Nanobody swaps against a bacterial carrier domain

The target, a bacterial carrier domain-containing protein, poses a problem of mixed chemistry. Its site combines charged and small residues on helices with loops bearing polar and hydrophobic groups, so a binder must cover nonpolar surface without stranding charges or hydrogen-bonding partners. Nothing here is measured at the bench: all structures and effects on binding are model predictions.

Target sequence: MDAPELDSYIRRKFAEHAEVPEDELFQSGVTLADVVGRSPRMTNSIDLMESFARTANSLRKDHGIRVRLPALPLDTPLTEVVALFLAECERQQPGAVA

Starting nanobody: QVQLQESGGGLVQAGGSLRLSCAVSGSISSFYDMGWYRQAPGKQREFVASIHSDGSTFYRDSVKGRFTISRDNAKNTVYLQMNSLKPEDTAVYYCNALYIYGGGWRSLIKYWGQGTQVTVSS

Numbering runs sequentially along each chain and follows no antibody scheme. Target residues are labelled as such; all others belong to the nanobody. Each mutant is built on and compared with the current lead, initially the starting design.

Mutant 1. S53N+F58V changes CDR2, where S53 has no lasting target contact and F58 rests on target G29 and V30. Predicted binding is weaker, and the pair is dropped. No reliable pose emerges, so the cost cannot be assigned to either swap.

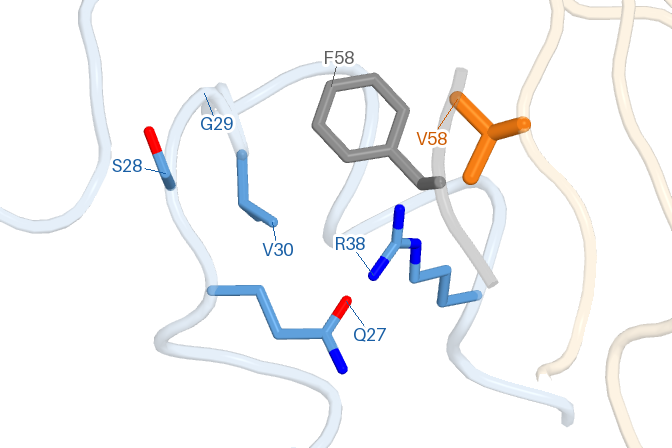
F58V near target Q27, G29 and V30, with the old side chain gray, the new one orange and target residues blue. Here and below, any dashes link polar atoms that lie close in one sampled model; the description keeps to bonds found in a majority of the models.

Mutant 2. S50R+F58L+S107N replaces that same ring and two peripheral serines: S50 in CDR2 grazes target R38, and S107 in CDR3 grazes target S45. The mutant is predicted to bind far worse and is discarded. Its placement is uncertain, but a long cation at 50 could crowd and repel target R38.

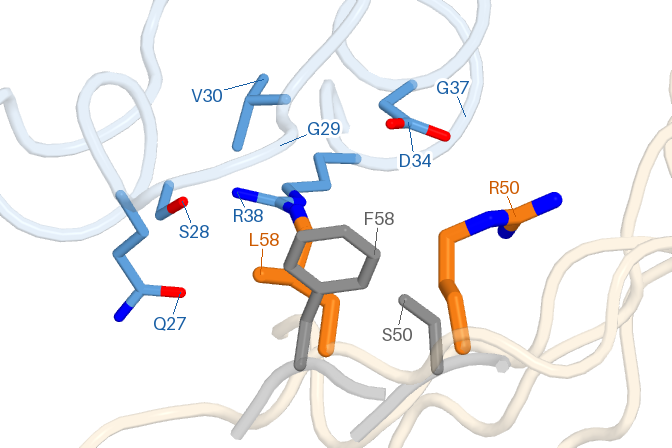
F58L and S50R with target G29, V30, D34 and R38.

Mutant 3. Y32H+K110W alters two hydrogen-bonding residues. Y32 in CDR1 bonds to target T31 and leans on target A33, while K110 in CDR3 bonds to the backbone of target V36, S39 and M42. Computed binding goes down sharply, leaving the lead unchanged. The complex is poorly defined. A lysine ammonium group can serve several carbonyls at once, and tryptophan probably cannot take over that job.

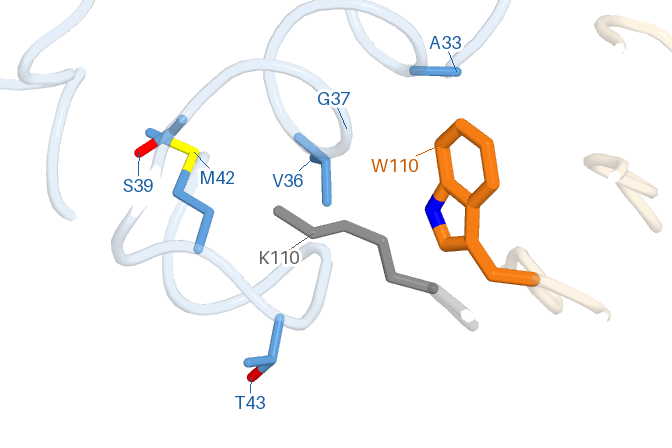
K110W beside target V36, G37, S39 and M42.

Mutant 4. F58V alone removes the ring lying over target G29 and V30. The swap is predicted to be strongly deleterious and is not kept. The model cannot place the mutant with confidence, which suggests that the starting design depends on this ring's coverage of the target loop.

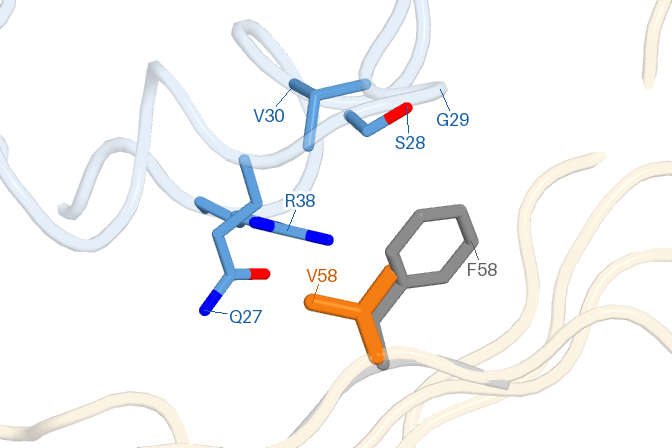
F58V, laid onto the earlier design's pose, near target Q27, G29 and V30.

Mutant 5. Y32N+F58Y+K110R touches three sets of contacts, at target T31 and A33, at target G29 and V30, and along the target backbone held by K110. Predicted binding is much weaker, so none is retained. There is no trustworthy pose to inspect. Arginine preserves the charge at 110, though its broad, flat tip may fit less well than lysine's.

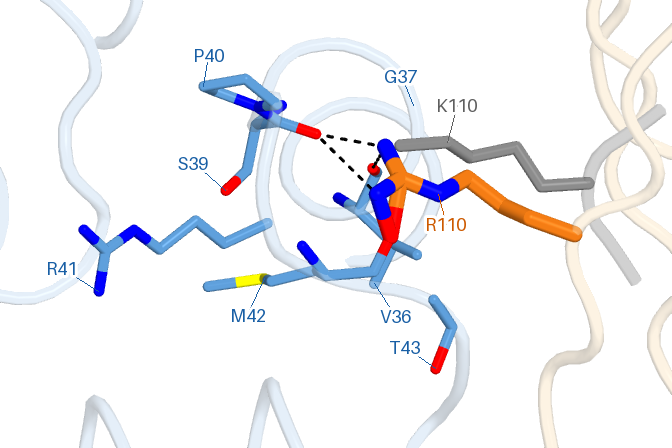
K110R among target V36, G37, S39 and M42.

Mutant 6. Y32N+G104N+K110R repeats two of those swaps and adds a side chain at CDR3 G104, which only brushes target L72 and P73. This combination is predicted to bind worse and is set aside. Docking is again unresolved. With F58 intact, suspicion falls on the lost tyrosine and lysine contacts, although neither is tested alone.

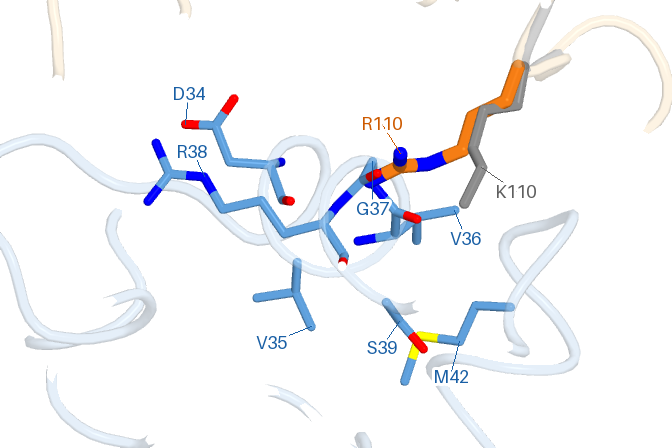
K110R, overlaid on the earlier design's pose, with target V36, S39 and M42.

Mutant 7. Y32K+F58I+L108Q replaces both aromatics, along with the CDR3 leucine that sits against target A33, V36 and L74. Computed binding falls steeply, and the lead stands. No convincing pose is found. A polar amide seems a poor match for three aliphatic neighbours, but the other swaps may share the blame.

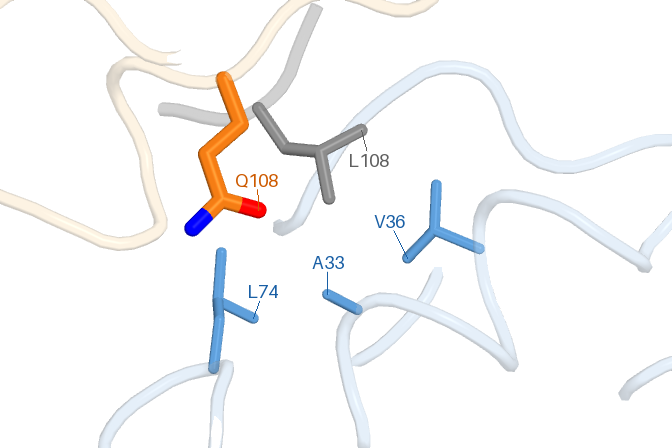
L108Q, placed on the earlier design's pose, facing target A33, V36 and L74.

Mutant 8. D33L+G104L+S107V puts hydrophobic groups at CDR1 D33, which lies near the like charge of target D34, and at the lightly engaged G104 and S107. The set is predicted to be neutral and is not carried forward. L33 now packs against target D34, L104 meets target P73, V107 still grazes target S45, and N96 gains a bond to the backbone of target G37. However, Y32 and Y59 lose hydrogen bonds to target T31 and Q27, and H52 loses packing on target D34. Gains and losses appear to cancel.

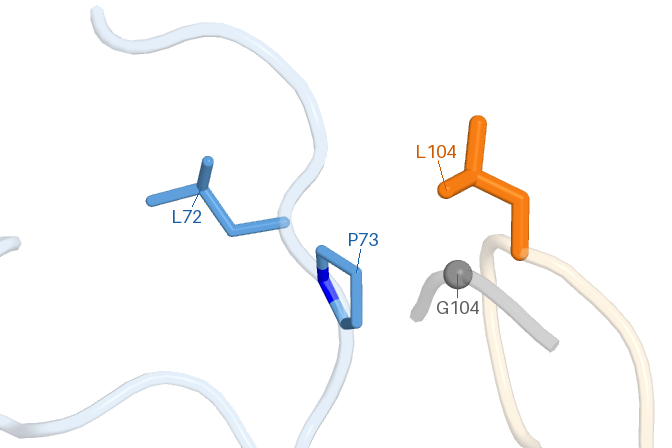
G104L next to target L72 and P73.

Mutant 9. F58M+K110R exchanges the ring on target G29 and V30 for a flexible chain and changes the cation bonded to target V36, S39 and M42. The pair is predicted to be highly deleterious and is rejected. No dependable complex results; keeping hydrophobicity and charge seems insufficient when both shapes change.

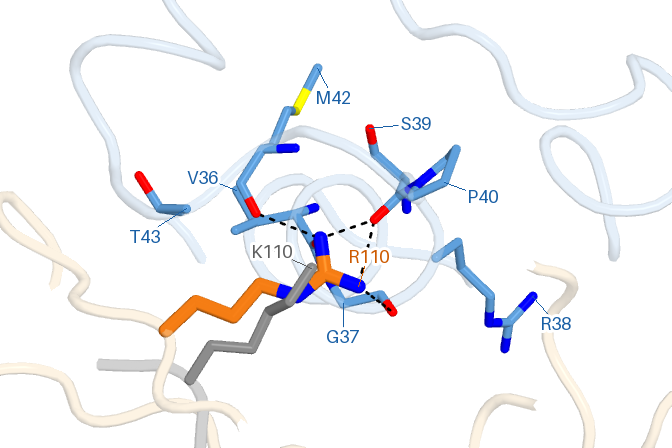
K110R with target V36, G37, S39 and M42.

Mutant 10. D33N+W105G+R106F removes the acid near target D34 and reworks CDR3, where W105 contacts target M49, A71 and L72, and R106 skims target S45 and L74. It is predicted to bind better and becomes the current lead. G105 makes a backbone-to-backbone hydrogen bond with target L74, while F106 covers target A71, L72 and P73 and bonds through its backbone to target S45. N33 only brushes target A33 and D34. N96 gains a bond to the backbone of target G37 and L98 reaches target A33, though Y59 releases target Q27. Relieved repulsion and a better-placed aromatic may both contribute.

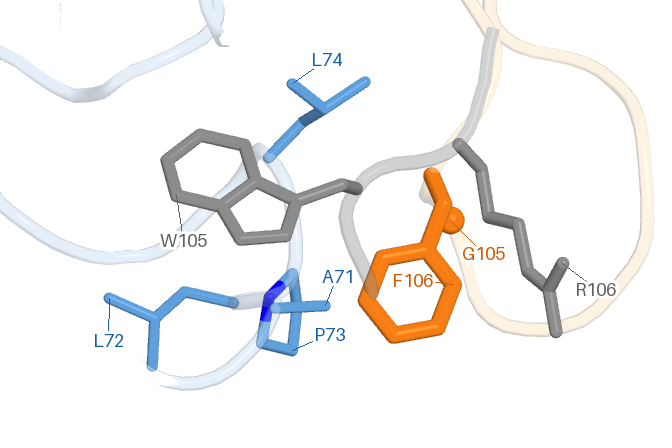
W105G and R106F by target A71, L72, P73 and L74, with the old binder laid onto the new pose.

Mutant 11. F58V+Y99D shrinks the ring on target G29 and V30 and puts an acid at CDR3 Y99, which has no persistent target contact. Computed binding goes up, and both swaps join the lead. V58 packs against target Q27 and G29, Y59 recovers its backbone bond to target Q27, and the L108 backbone gains one to target S45. D99 makes no steady contact. Since F58V alone is costly in the starting design, its effect apparently depends on context, whether Y99D or the swaps from mutant 10.

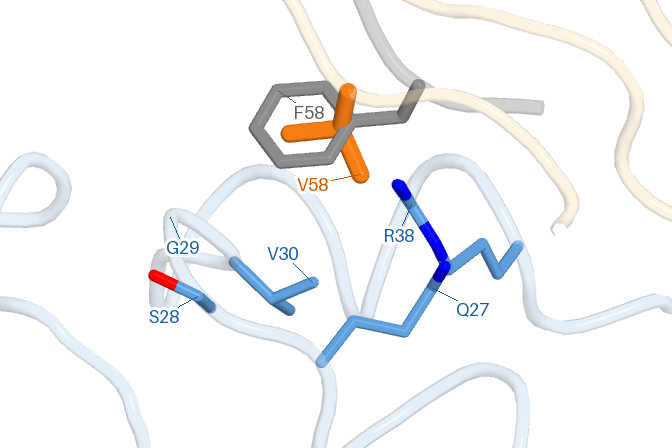
F58V against target Q27, G29 and V30.

Mutant 12. Y59F+L108I+K110H alters CDR2 Y59, whose backbone bonds to target Q27, and two CDR3 residues. L108 now contacts target A33, V36, N44, S45 and L74, and K110 adds target T43 to its usual partners. Predicted binding is far weaker, and the lead is unchanged. The pose is unreliable. Phenylalanine retains the backbone at 59, so likelier causes are isoleucine's different branching and histidine's shorter reach and mostly neutral ring.

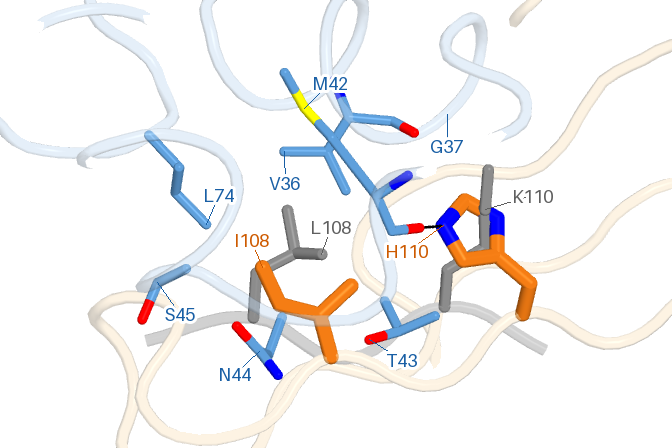
L108I and K110H with target V36, M42, T43, S45 and L74.

Mutant 13. G105F returns an aromatic to the position whose backbone pairs with target L74. The swap is predicted to be deleterious and is discarded. F105 takes over target L72 and P73 from F106, and the bond to target L74 passes to G104. The backbone bond to the target S45 side chain shifts from L108 to F106, and L98 gains target V36. The two rings seem to compete for one patch, shifting the loop.

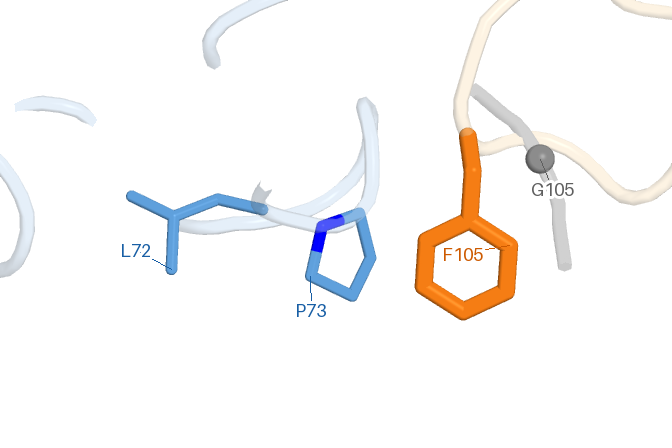
G105F beside target L72 and P73.

Mutant 14. N96Y+S107Y+I109V changes three CDR3 residues: N96 bonds to the backbone of target G37, S107 skims target S45 and L74, and I109 skims target T43 and N44. Computed binding drops a long way, so all three are left behind. Y96 merely packs on target G37, and Y107 and V109 stay peripheral. Farther off, F47 loses packing on target E24, and V58 on target Q27 and G29. The added bulk may tilt the nanobody away from that edge.

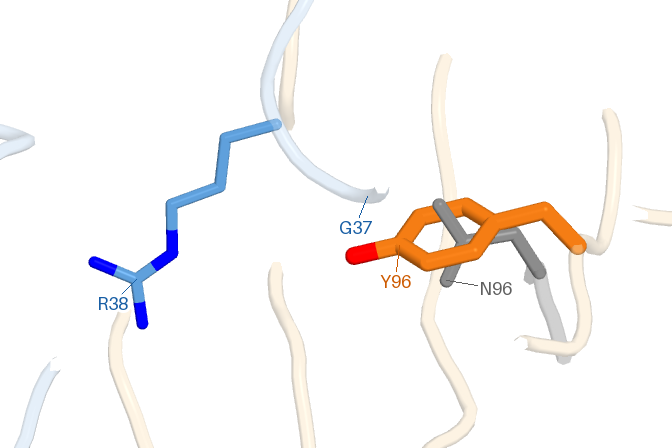
N96Y near target G37 and R38.

Mutant 15. I100V+S107T trims CDR3 I100, which rests on target A33, and adds a methyl to the serine near target S45 and L74. The mutant is predicted to bind much worse and is not adopted. No credible pose remains, and the lead's contacts do not explain so large a loss from such small changes.

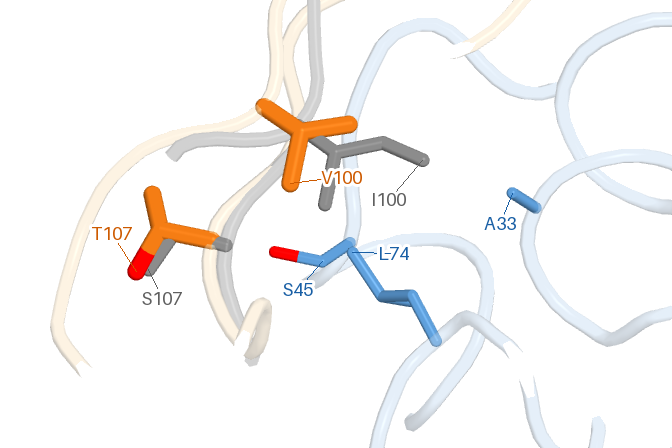
I100V and S107T with target A33, S45 and L74.

Mutant 16. L98R+F106Y+K110R changes the CDR3 leucine on target A33 and G37, the ring on target A71, L72 and P73, and the backbone-binding lysine. Together they are predicted to be severely deleterious, and the lead holds. The model settles on no clear arrangement. Burying a charge at 98 against small, nonpolar residues is one plausible cost.

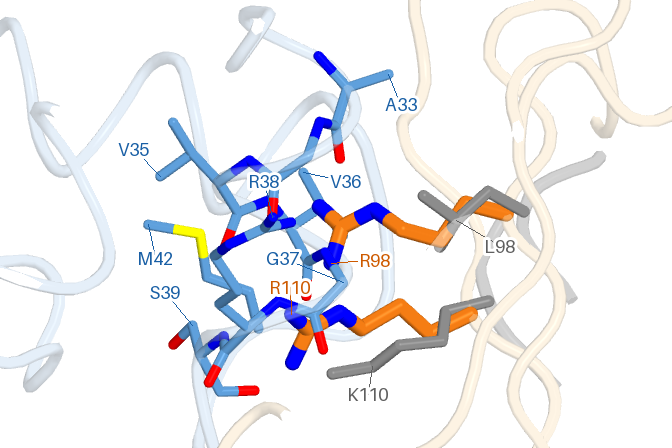
K110R and L98R, superposed on the earlier design's pose, with target A33, V36, G37, S39 and M42.

Mutant 17. G104D puts an acid on the glycine that brushes target P73. Predicted binding is stronger, making this the current lead. D104 has no lasting target contact, but L98 gains target V36 and the F106 backbone bond to target S45, absent from the previous lead, returns. The benefit is probably indirect, perhaps through the shape of CDR3.

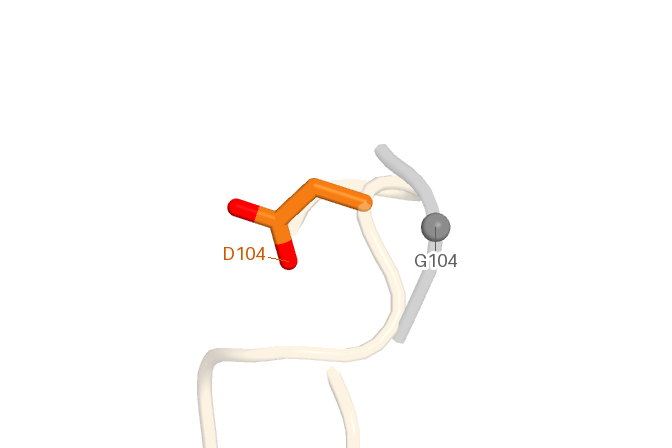
G104D, with no target residue close enough to be drawn.

Mutant 18. S50G removes the small CDR2 side chain that lightly touches target D34 and R38. Computed binding goes down heavily, and the serine stays. The mutant has no well-defined pose. Such slight contacts do not account for the loss; serine may support the local fold or neighbouring side chains.

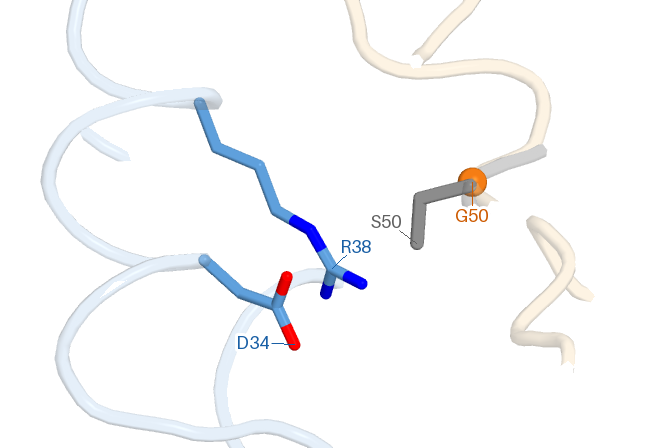
S50G near target D34 and R38.

The best design is mutant 17, carrying D33N+F58V+Y99D+G104D+W105G+R106F. It is predicted to bind far better than the start, with moderate confidence in the modelled interface.

Final nanobody: QVQLQESGGGLVQAGGSLRLSCAVSGSISSFYNMGWYRQAPGKQREFVASIHSDGSTVYRDSVKGRFTISRDNAKNTVYLQMNSLKPEDTAVYYCNALDIYGGDGFSLIKYWGQGTQVTVSS

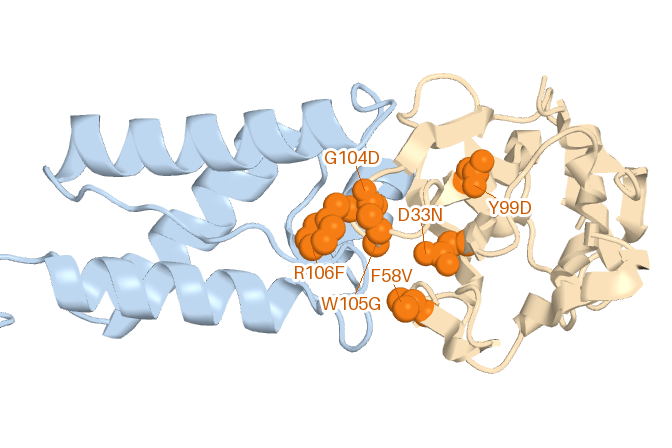
The whole final complex, with the target pale blue, the binder pale orange and side chains that differ from the start as orange spheres.

For this target, the predictions favor hydrogen bonds to exposed backbone, surrounded by closely fitted hydrophobic groups. K110 serves target V36, S39 and M42, while N96 and framework Y37 bond to target G37. Leucines at 98 and 108 cover target A33 and V36, with L108 also reaching target L74. Phenylalanine at 106 covers target A71, L72 and P73, and glycine at 105 leaves it room while pairing with target L74. On the other flank, H52 bonds to target D34, framework F47 packs on target E24 and R38, and R60 forms a salt bridge with target E24.

The predictions also favor serine at 50, aspartate at 104 and, as part of a combined change, a neutral residue at 33. Valine at 58 is favored only alongside other swaps. They argue against a second ring at 105 and, less directly, against bulk at 96, polar groups at 98 or 108, and replacing K110. Every mutant altering that lysine is predicted to bind worse, although each carries other swaps too.